The target is a lysozyme from Alphaproteobacteria.

Target sequence: MISEKGLDLIKKYEGFSPLEYICAAGRRTIGYGHCLEAGEEYPAGISEKFAEELLAKDLKSAEKAVDYAVKVPLSAVQREALVSFAFNVGAGNFKRSLLLRLLNEGGYDEVPDQLMRWIYANGSICAGLMRRRKAEAELFASEDKKRRRK

Starting minibinder sequence: MTELERIQEKLDKDENLTEEEQLILLKDVFKNIPGGSKKKSLKEVIDFFEKGQQYFPGDKNFKSEKERKEYDKKQDKEQKKFIKKLRKILKKQ

Here is the predicted structure of the unmutated complex.
């Protein structure tokens, strides 16, 4: 699945809440961006460890979206960058993206620029999205350290 | 302290940026993309967003495909207005 480093990137940009809050879309949310399902309640809150367990389950949907939709080989870091992106924007947006189309045509070098399309929300550039897309672009553009060590 | 450094401080404090500040930030974002294309002029950055537009994300936890489509339409409309404002600012420079 994704590495500890990939998980840390996602945790950094999702943020941790031990108590339920209402997200910008009006959904009940807790932990690392977990949307509560019908009947799901945590009146005393959750630990960070439990939030990580919820996140791991939530990430499986994004992992499936990347693994199914990407038709070209991905390095581990490339896959993790795309999983972070698909988790954030949603599997539907990922599947419809120009990013995915260009990647599937062999356009790996297009992906960092295409990530930067996804920094605008609610009438303006969103700082958190911008920082996240840059981190995802950096991760995608990086190579396995054993190949670039020197 | 550069203007970009001042803008970054505003972002760290969750302060709103003016449209001119957003244009400066946008140019910087596309100048410094790891593994991305090299320098784009500000006009080229705006053209990039307009030419191959994608819906920009917000919170994505929708109960139905209908809600998602309605959200996407709203975001697309707002993005088009934003691009138009950026072009007006660029034209005055």
């Amino acid at each position: 699945m994704i590495s500890e480093k990939g998980l840390d990137l996602i945790k950094k940009y999702e943020g941790f809440s031990p108590l339920e809050y209402i997200c910008a879309a009006g959904r009940r949310t807790i932990g690392y961006g977990h949307c509560l399902e019908a009947g799901e309640e945590y009146p005393a809150g959750i630990s960070e460890k439990f939030a990580e367990e919820l996140l791991a389950k939530d990430l499986k949907s994004a992992e499936k979206a990347v693994d199914y939709a990407v038709k070209v080989p991905l390095s581990a870091v490339q896959r993790e960058a795309l999983v972070s992106f698909a988790f954030n924007v949603g599997a539907g947006n990922f599947k419809r993206s120009l990013l995915l189309r260009l990647l599937n045509e062999g356009g790996y070098d297009e992906v960092p620029d295409q990530l930067m399309r996804w920094i605008y929300a609610n009438g303006s550039i969103c700082a958190g999205l911008m920082r996240r897309r840059k981190a995802e672009a950096e991760l995608f553009a990086s190579e396995d350290k054993k190949r670039r060590r020197k | 302290m550069t203007e970009l450094e001042r803008i970054q401080e505003k972002l760290d404090k969750d302060e709103n940026l003016t449209e001119e500040e957003q244009l400066i930030l946008l140019k910087d974002v596309f100048k410094n993309i790891p593994g991305g294309s090299k320098k784009k002029s500000l006009k080229e950055v705006i053209d990039f967003f307009e030419k191959g537009q994608q819906y920009f994300p917000g919170d994505k936890n929708f109960k139905s495909e209908k809600e998602r489509k309605e959200y996407d339409k709203k975001q697309d409309k707002e993005q088009k207005k934003f691009i138009k404002k950026l072009r007006k600012i660029l034209k005055k420079q």

All structures and binding effects described here are predicted by computation, and none has been measured.

Step 1 makes the swaps L26W+F49S, and the design ranks worse than the starting sequence. In the binder's second helix, W26 lies against target I125 just as leucine does. In the third helix, S49 gives up the phenylalanine's packing with target R117 and I119 and only grazes Y120, probably because serine is too small to fill the space. The salt bridge from binder D72 to target R96 also disappears. The starting design remains the parent sequence.

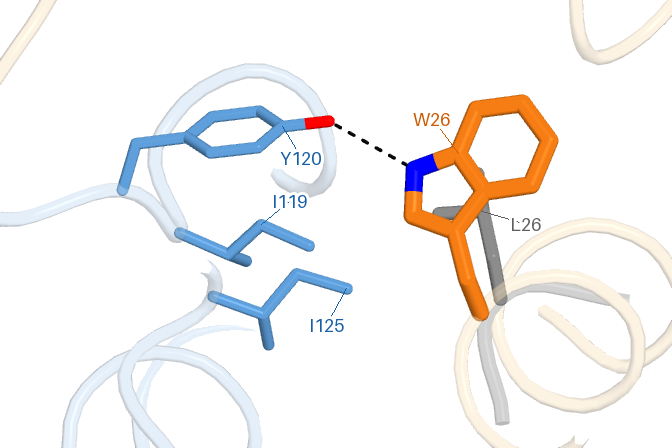
L26W near target I119, Y120 and I125, with the old side chain in gray, the new one in orange and target residues in blue. Here and below, any dashes link polar atoms that lie close in one sampled model; some don't hold up in repeat predictions, and the text doesn't count them.

Step 2, F49M+F56L, is predicted to be harmless but no improvement. Methionine keeps the contacts of position 49 with target R117 and I119, suggesting that a long nonpolar chain can stand in for the ring. In the binder's long loop, L56 leaves target Y120 and merely brushes N88 and A121. Neither swap is kept.

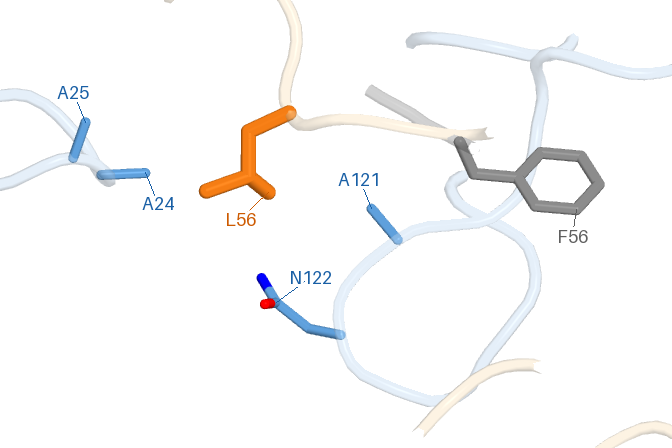
F56L near target A24, A25, A121 and N122, with the old binder laid onto the new pose.

In step 3, F48I+N61M comes out behind in the prediction. Binder F48, in the third helix, spans target D113, Q114 and R117, whereas the smaller isoleucine reaches only R117. Loop residue 61 trades a backbone hydrogen bond to target R27 and contact with C35 for contact with A25. Either loss could matter, and the parent sequence stands.

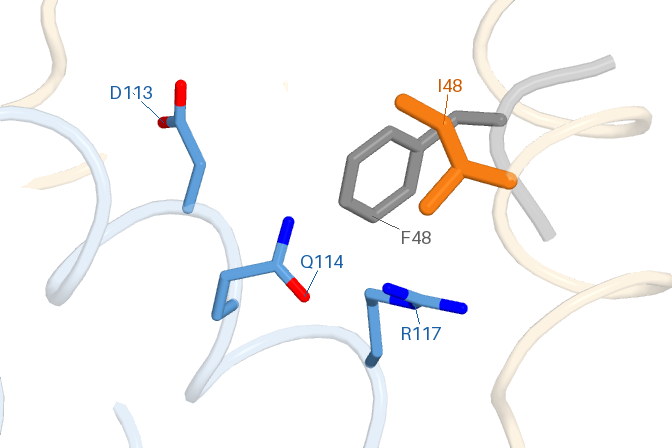
F48I beside target D113, Q114 and R117.

With L11F+D59I in step 4, predicted affinity increases. In the first helix, L11 meets only target A127, but F11 covers I125, C126, A127 and M130, a largely nonpolar patch that plausibly suits a broad ring. Loop residue 59 leaves target A25 and forms a backbone hydrogen bond to N93, so isoleucine may act through the shape of the loop. The two contributions cannot be separated, and both swaps enter the parent sequence.

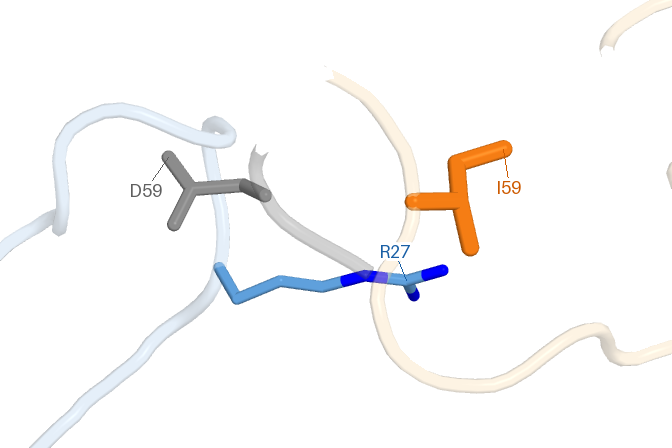
D59I near target R27, with the old binder superimposed on the new pose.

Step 5 introduces F30A+Q53R, which ranks far worse. Binder F30, in the second helix, rests against target D113 and M116, while alanine makes no lasting contact. Loop residue 53 goes from skimming target R117 to lying against W118, but the binder shifts and its I59 loses the bond to target N93. Removing the ring may take away a support for the whole pose. The pair is discarded.

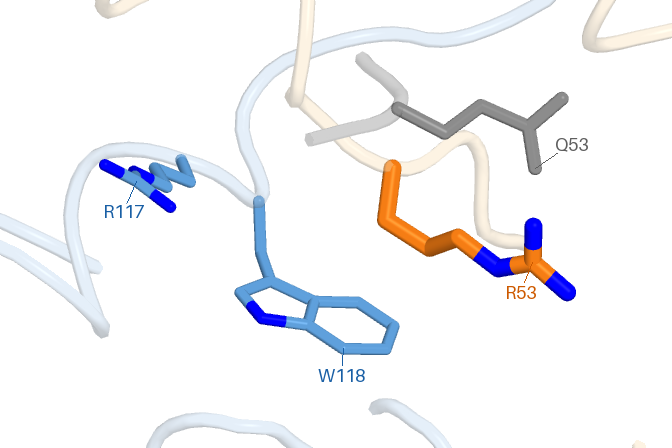
Q53R with target R117 and W118, the old binder overlaid on the new pose.

The swaps of step 6, L26F+F62L, are predicted to be harmful. F26 keeps the contact with target I125 and adds Y120, while loop residue 62 loses its faint contacts with target N93 and R96. Binder D72 again loses its salt bridge. Neither aromatic replacement of L26 has improved a design, although each comes with a second swap that may be responsible. The parent sequence is unchanged.

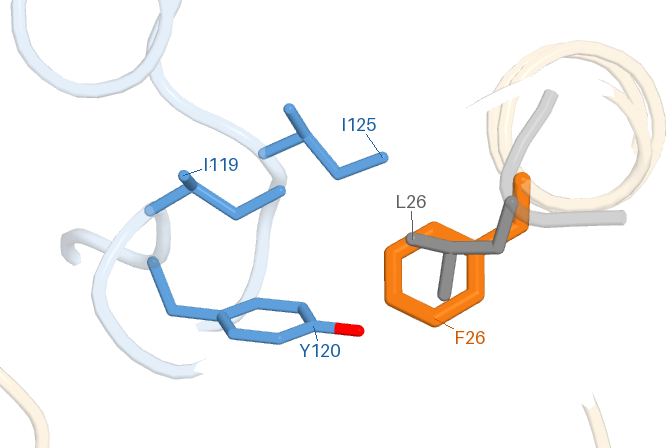
L26F beside target I119, Y120 and I125.

Step 7 tries F49I+Q53Y and comes out behind in the prediction. In the parent sequence both positions only graze target R117. Afterward Y53 still does, and I49 grazes target Y120 instead. These contacts do not explain the result, though the bond from binder I59 to target N93 is also lost. Both swaps are dropped.

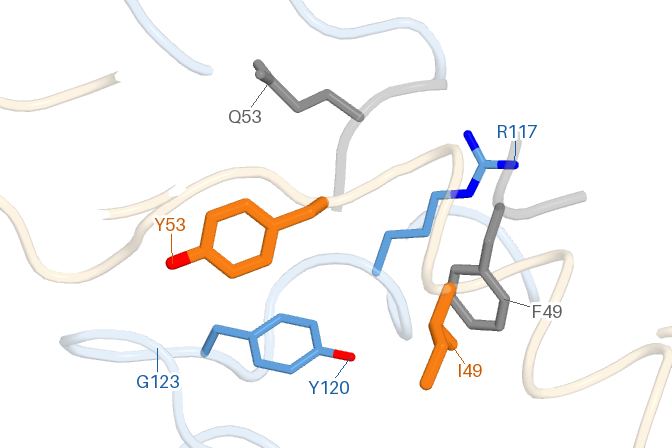
F49I+Q53Y near target R117, Y120 and G123.

Under I33A+P34G in step 8, predicted affinity decreases sharply. In the loop after the second helix, I33 nestles against target P112, M116 and K134, and P34 against E138. Their small replacements hardly reach the target, and binder S37 loses its backbone hydrogen bond to target D113. Lost nonpolar bulk and a more flexible backbone are both likely costs. The parent sequence keeps I33 and P34.

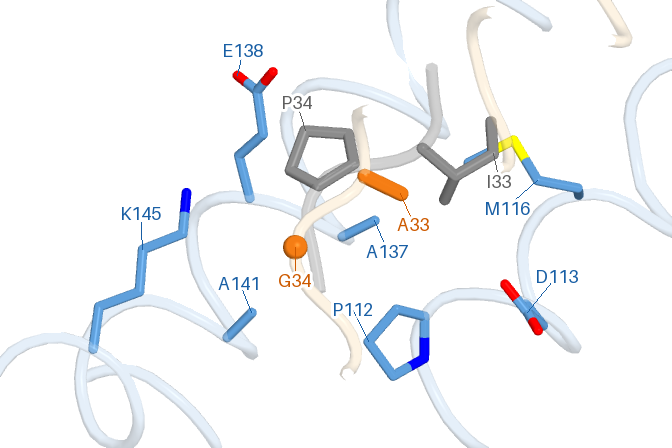
I33A+P34G with surrounding target residues, including P112, D113, M116, A137, E138 and A141.

Step 9, N32Q+K60Y, ranks worse. The longer glutamine turns a glancing loop contact with target K134 into packing and a hydrogen bond. In the long loop, however, position 60 moves from target N88 and V89 to R27. The pose shifts, and binder I59 and D72 lose their bonds to target N93 and R96. The local gain appears to be outweighed, and neither swap is retained.

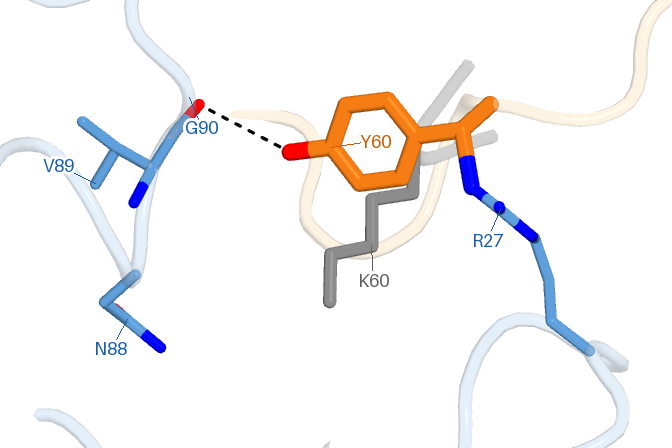
K60Y among target R27, N88, V89 and G90, with the old binder laid onto the new pose.

Step 10, P57Y+G58I, comes out ahead in the prediction. In the long loop, P57 lies against target Y120 and A121, whereas Y57 only brushes N122. Position 58, which as glycine scarcely reaches target A25, now sets a branched nonpolar side chain against V89 and W118. Binder Q54 gains a hydrogen bond to target R117, and the backbone of binder F56 pairs with that of target G123. New hydrophobic packing and a loop freed from proline may both contribute. Both swaps join the parent sequence.

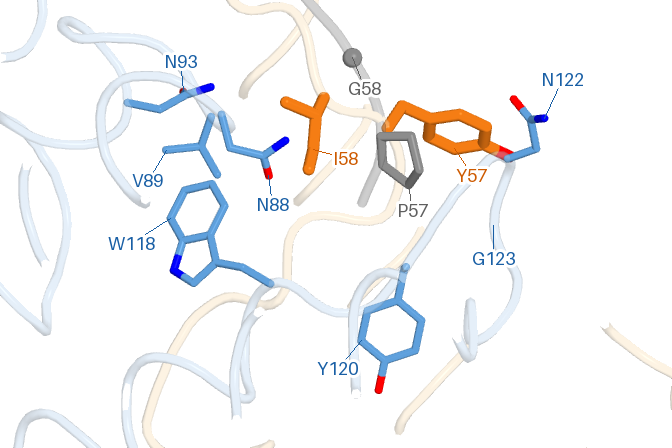
P57Y+G58I with target N88, V89, N93, W118, Y120, N122 and G123.

In step 11, Q54R+Y57F is predicted to be harmful. Loop residue Q54 hydrogen-bonds to target R117 and fits against both R117 and Y120. Arginine holds no steady contact there, perhaps because the two positive charges repel. F57 finds target N88, V89 and L129, and binder D14 gains a salt bridge to target R131, but binder G52 loses its backbone bond to target R117. The parent sequence stays as it is.

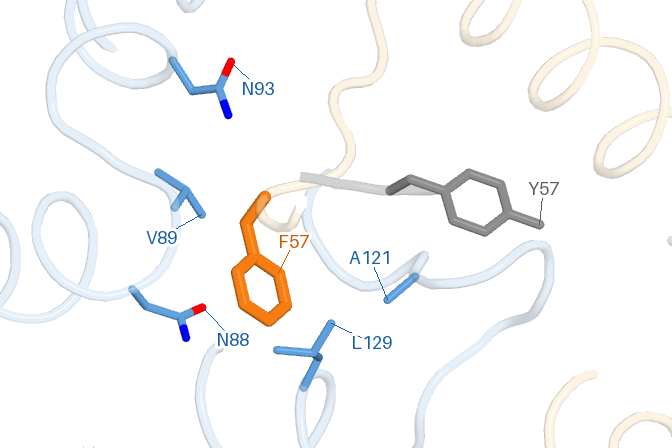
Y57F near target N88, V89, N93, A121 and L129, with the old binder superimposed on the new pose.

Step 12 brings V29N+F82Y, and predicted affinity is about unchanged. In the second helix, position 29 keeps target M130 but exchanges M116 for contact and a hydrogen bond with K134. In the fourth helix, Y82 preserves the ring's packing against target Y120 and adds a hydrogen bond to it. The new bonds may only repay the cost of taking polar groups out of water. The swaps are not adopted.

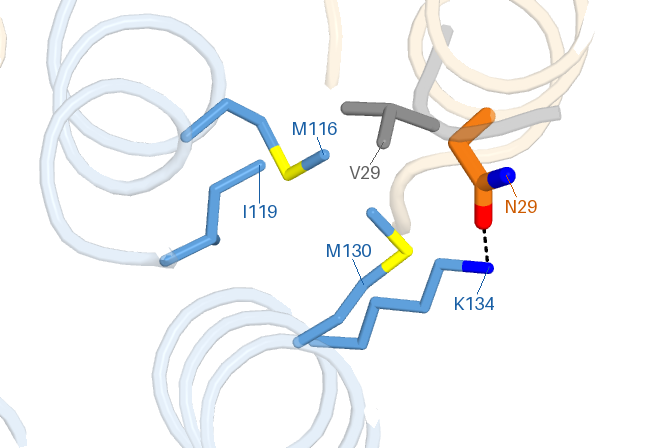
V29N beside target M116, I119, M130 and K134.

With D12N+F82A, step 13 falls far behind in the prediction. Position 12, in the first helix, is at the fringe of target R131 with either side chain. A82 loses target Y120, and binder G52 and Q54 lose their hydrogen bonds to target R117. Because Q54 also parts from Y120, the missing ring seems the likelier cause, although neither swap is tested alone. Both are set aside.

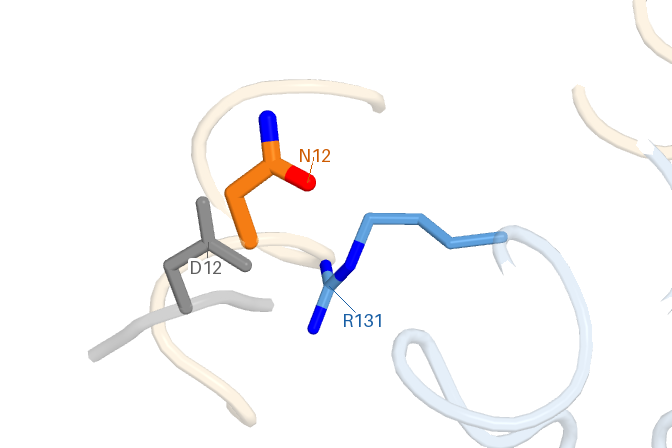
D12N near target R131, with the old binder overlaid on the new pose.

Step 14 combines K60M+F82Y and ranks about level with the parent sequence. Binder K60 runs along target N88, V89 and G90 and hydrogen-bonds to the backbone of F87. Methionine retains V89 and G90, while Y82 again adds its bond to target Y120. A long, flexible chain may thus matter more than charge at position 60, unless the tyrosine masks a loss. The parent sequence is retained.

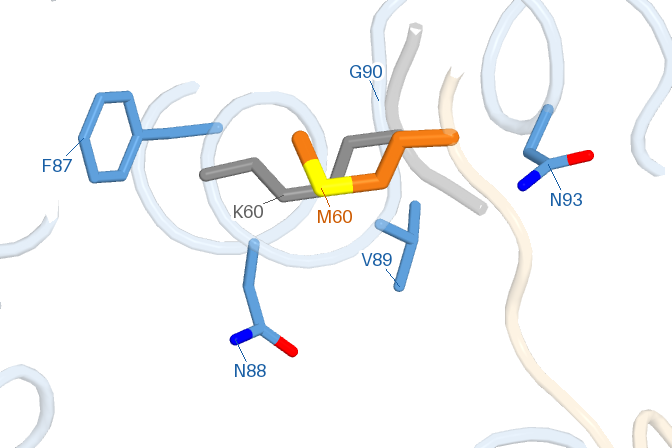
K60M with target F87, N88, V89, G90 and N93.

In step 15, K51Y+K60I ranks far worse. Position 51, in the third helix, has only marginal contacts before and after. I60 abandons the target's F87 to G90 stretch for A25, and binder Q54 loses its hold on target R117 and Y120. Branched isoleucine, like bulky tyrosine, seems to fit poorly where lysine and methionine can lie, though Y51 may share the blame. Neither swap is carried forward.

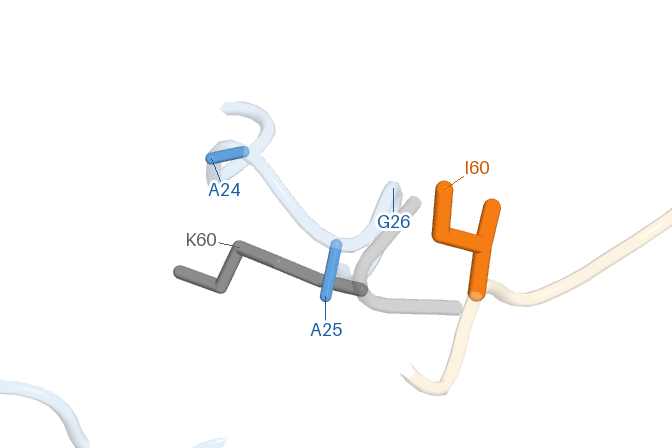
K60I near target A24, A25 and G26, with the old binder laid onto the new pose.

Step 16 makes F30W+D72Y, and predicted affinity decreases. The larger ring at position 30 meets target D113 in place of nonpolar M116. In the fourth helix, Y72 replaces the salt bridge to target R96 with packing on that arginine and hydrogen bonds to N93 and R96. Binder Q54 also loses its bond to target R117. The new contacts apparently do not make up for the old ones, and the pair is rejected.

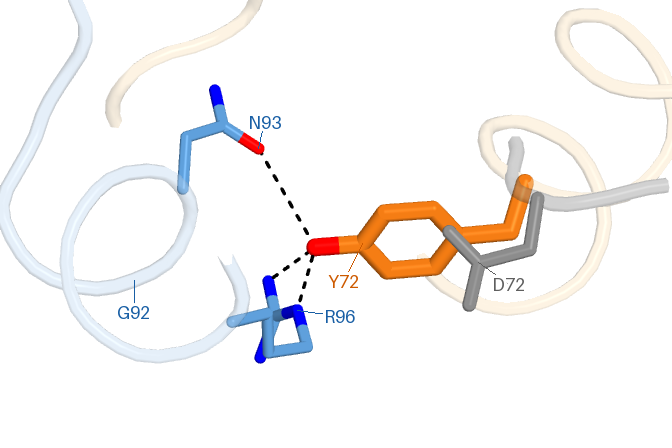
D72Y beside target G92, N93 and R96.

The best design overall is the parent sequence established in step 10, carrying L11F+P57Y+G58I+D59I. It ranks far better than the start, and its interface is predicted with confidence.

Final sequence: MTELERIQEKFDKDENLTEEEQLILLKDVFKNIPGGSKKKSLKEVIDFFEKGQQYFYIIKNFKSEKERKEYDKKQDKEQKKFIKKLRKILKKQ

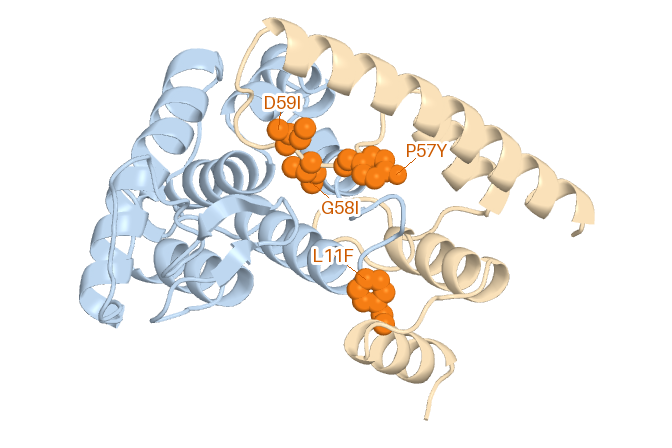
The whole final complex, with the target in pale blue, the binder in pale orange and side chains that differ from the start as orange spheres.

The predictions favor a binder that covers the target's nonpolar patches with well-fitted side chains, although the paired swaps make each residue's role an inference. Binder F11 supplies a broad ring for target I125, C126 and A127, with binder L25 and L26 alongside. Binder V29, F30 and I33 gather around target M116, and binder P34 meets target E138. Phenylalanine at binder position 48 spans target D113, Q114 and R117, and either phenylalanine or tyrosine at 82 suits target Y120.

In the long loop, the predictions favor a neutral hydrogen-bonding glutamine at 54 for target R117, a hydrophobic isoleucine at 58 for target V89 and W118, and a long unbranched chain at 60 along target V89 and G90. The favored loop, which includes Y57 and I59, also bonds through its backbone to target N93, R117, N122 and G123, while acidic D72 in the fourth helix pairs with target R96.

The predictions argue against shrinking binder positions 30, 33, 34, 48 or 82, enlarging 26 or 30, and placing serine or isoleucine at 49, arginine at 54, or a branched or aromatic residue at 60. They give little reason to add a hydrogen bond at the expense of existing packing or the loop's fit.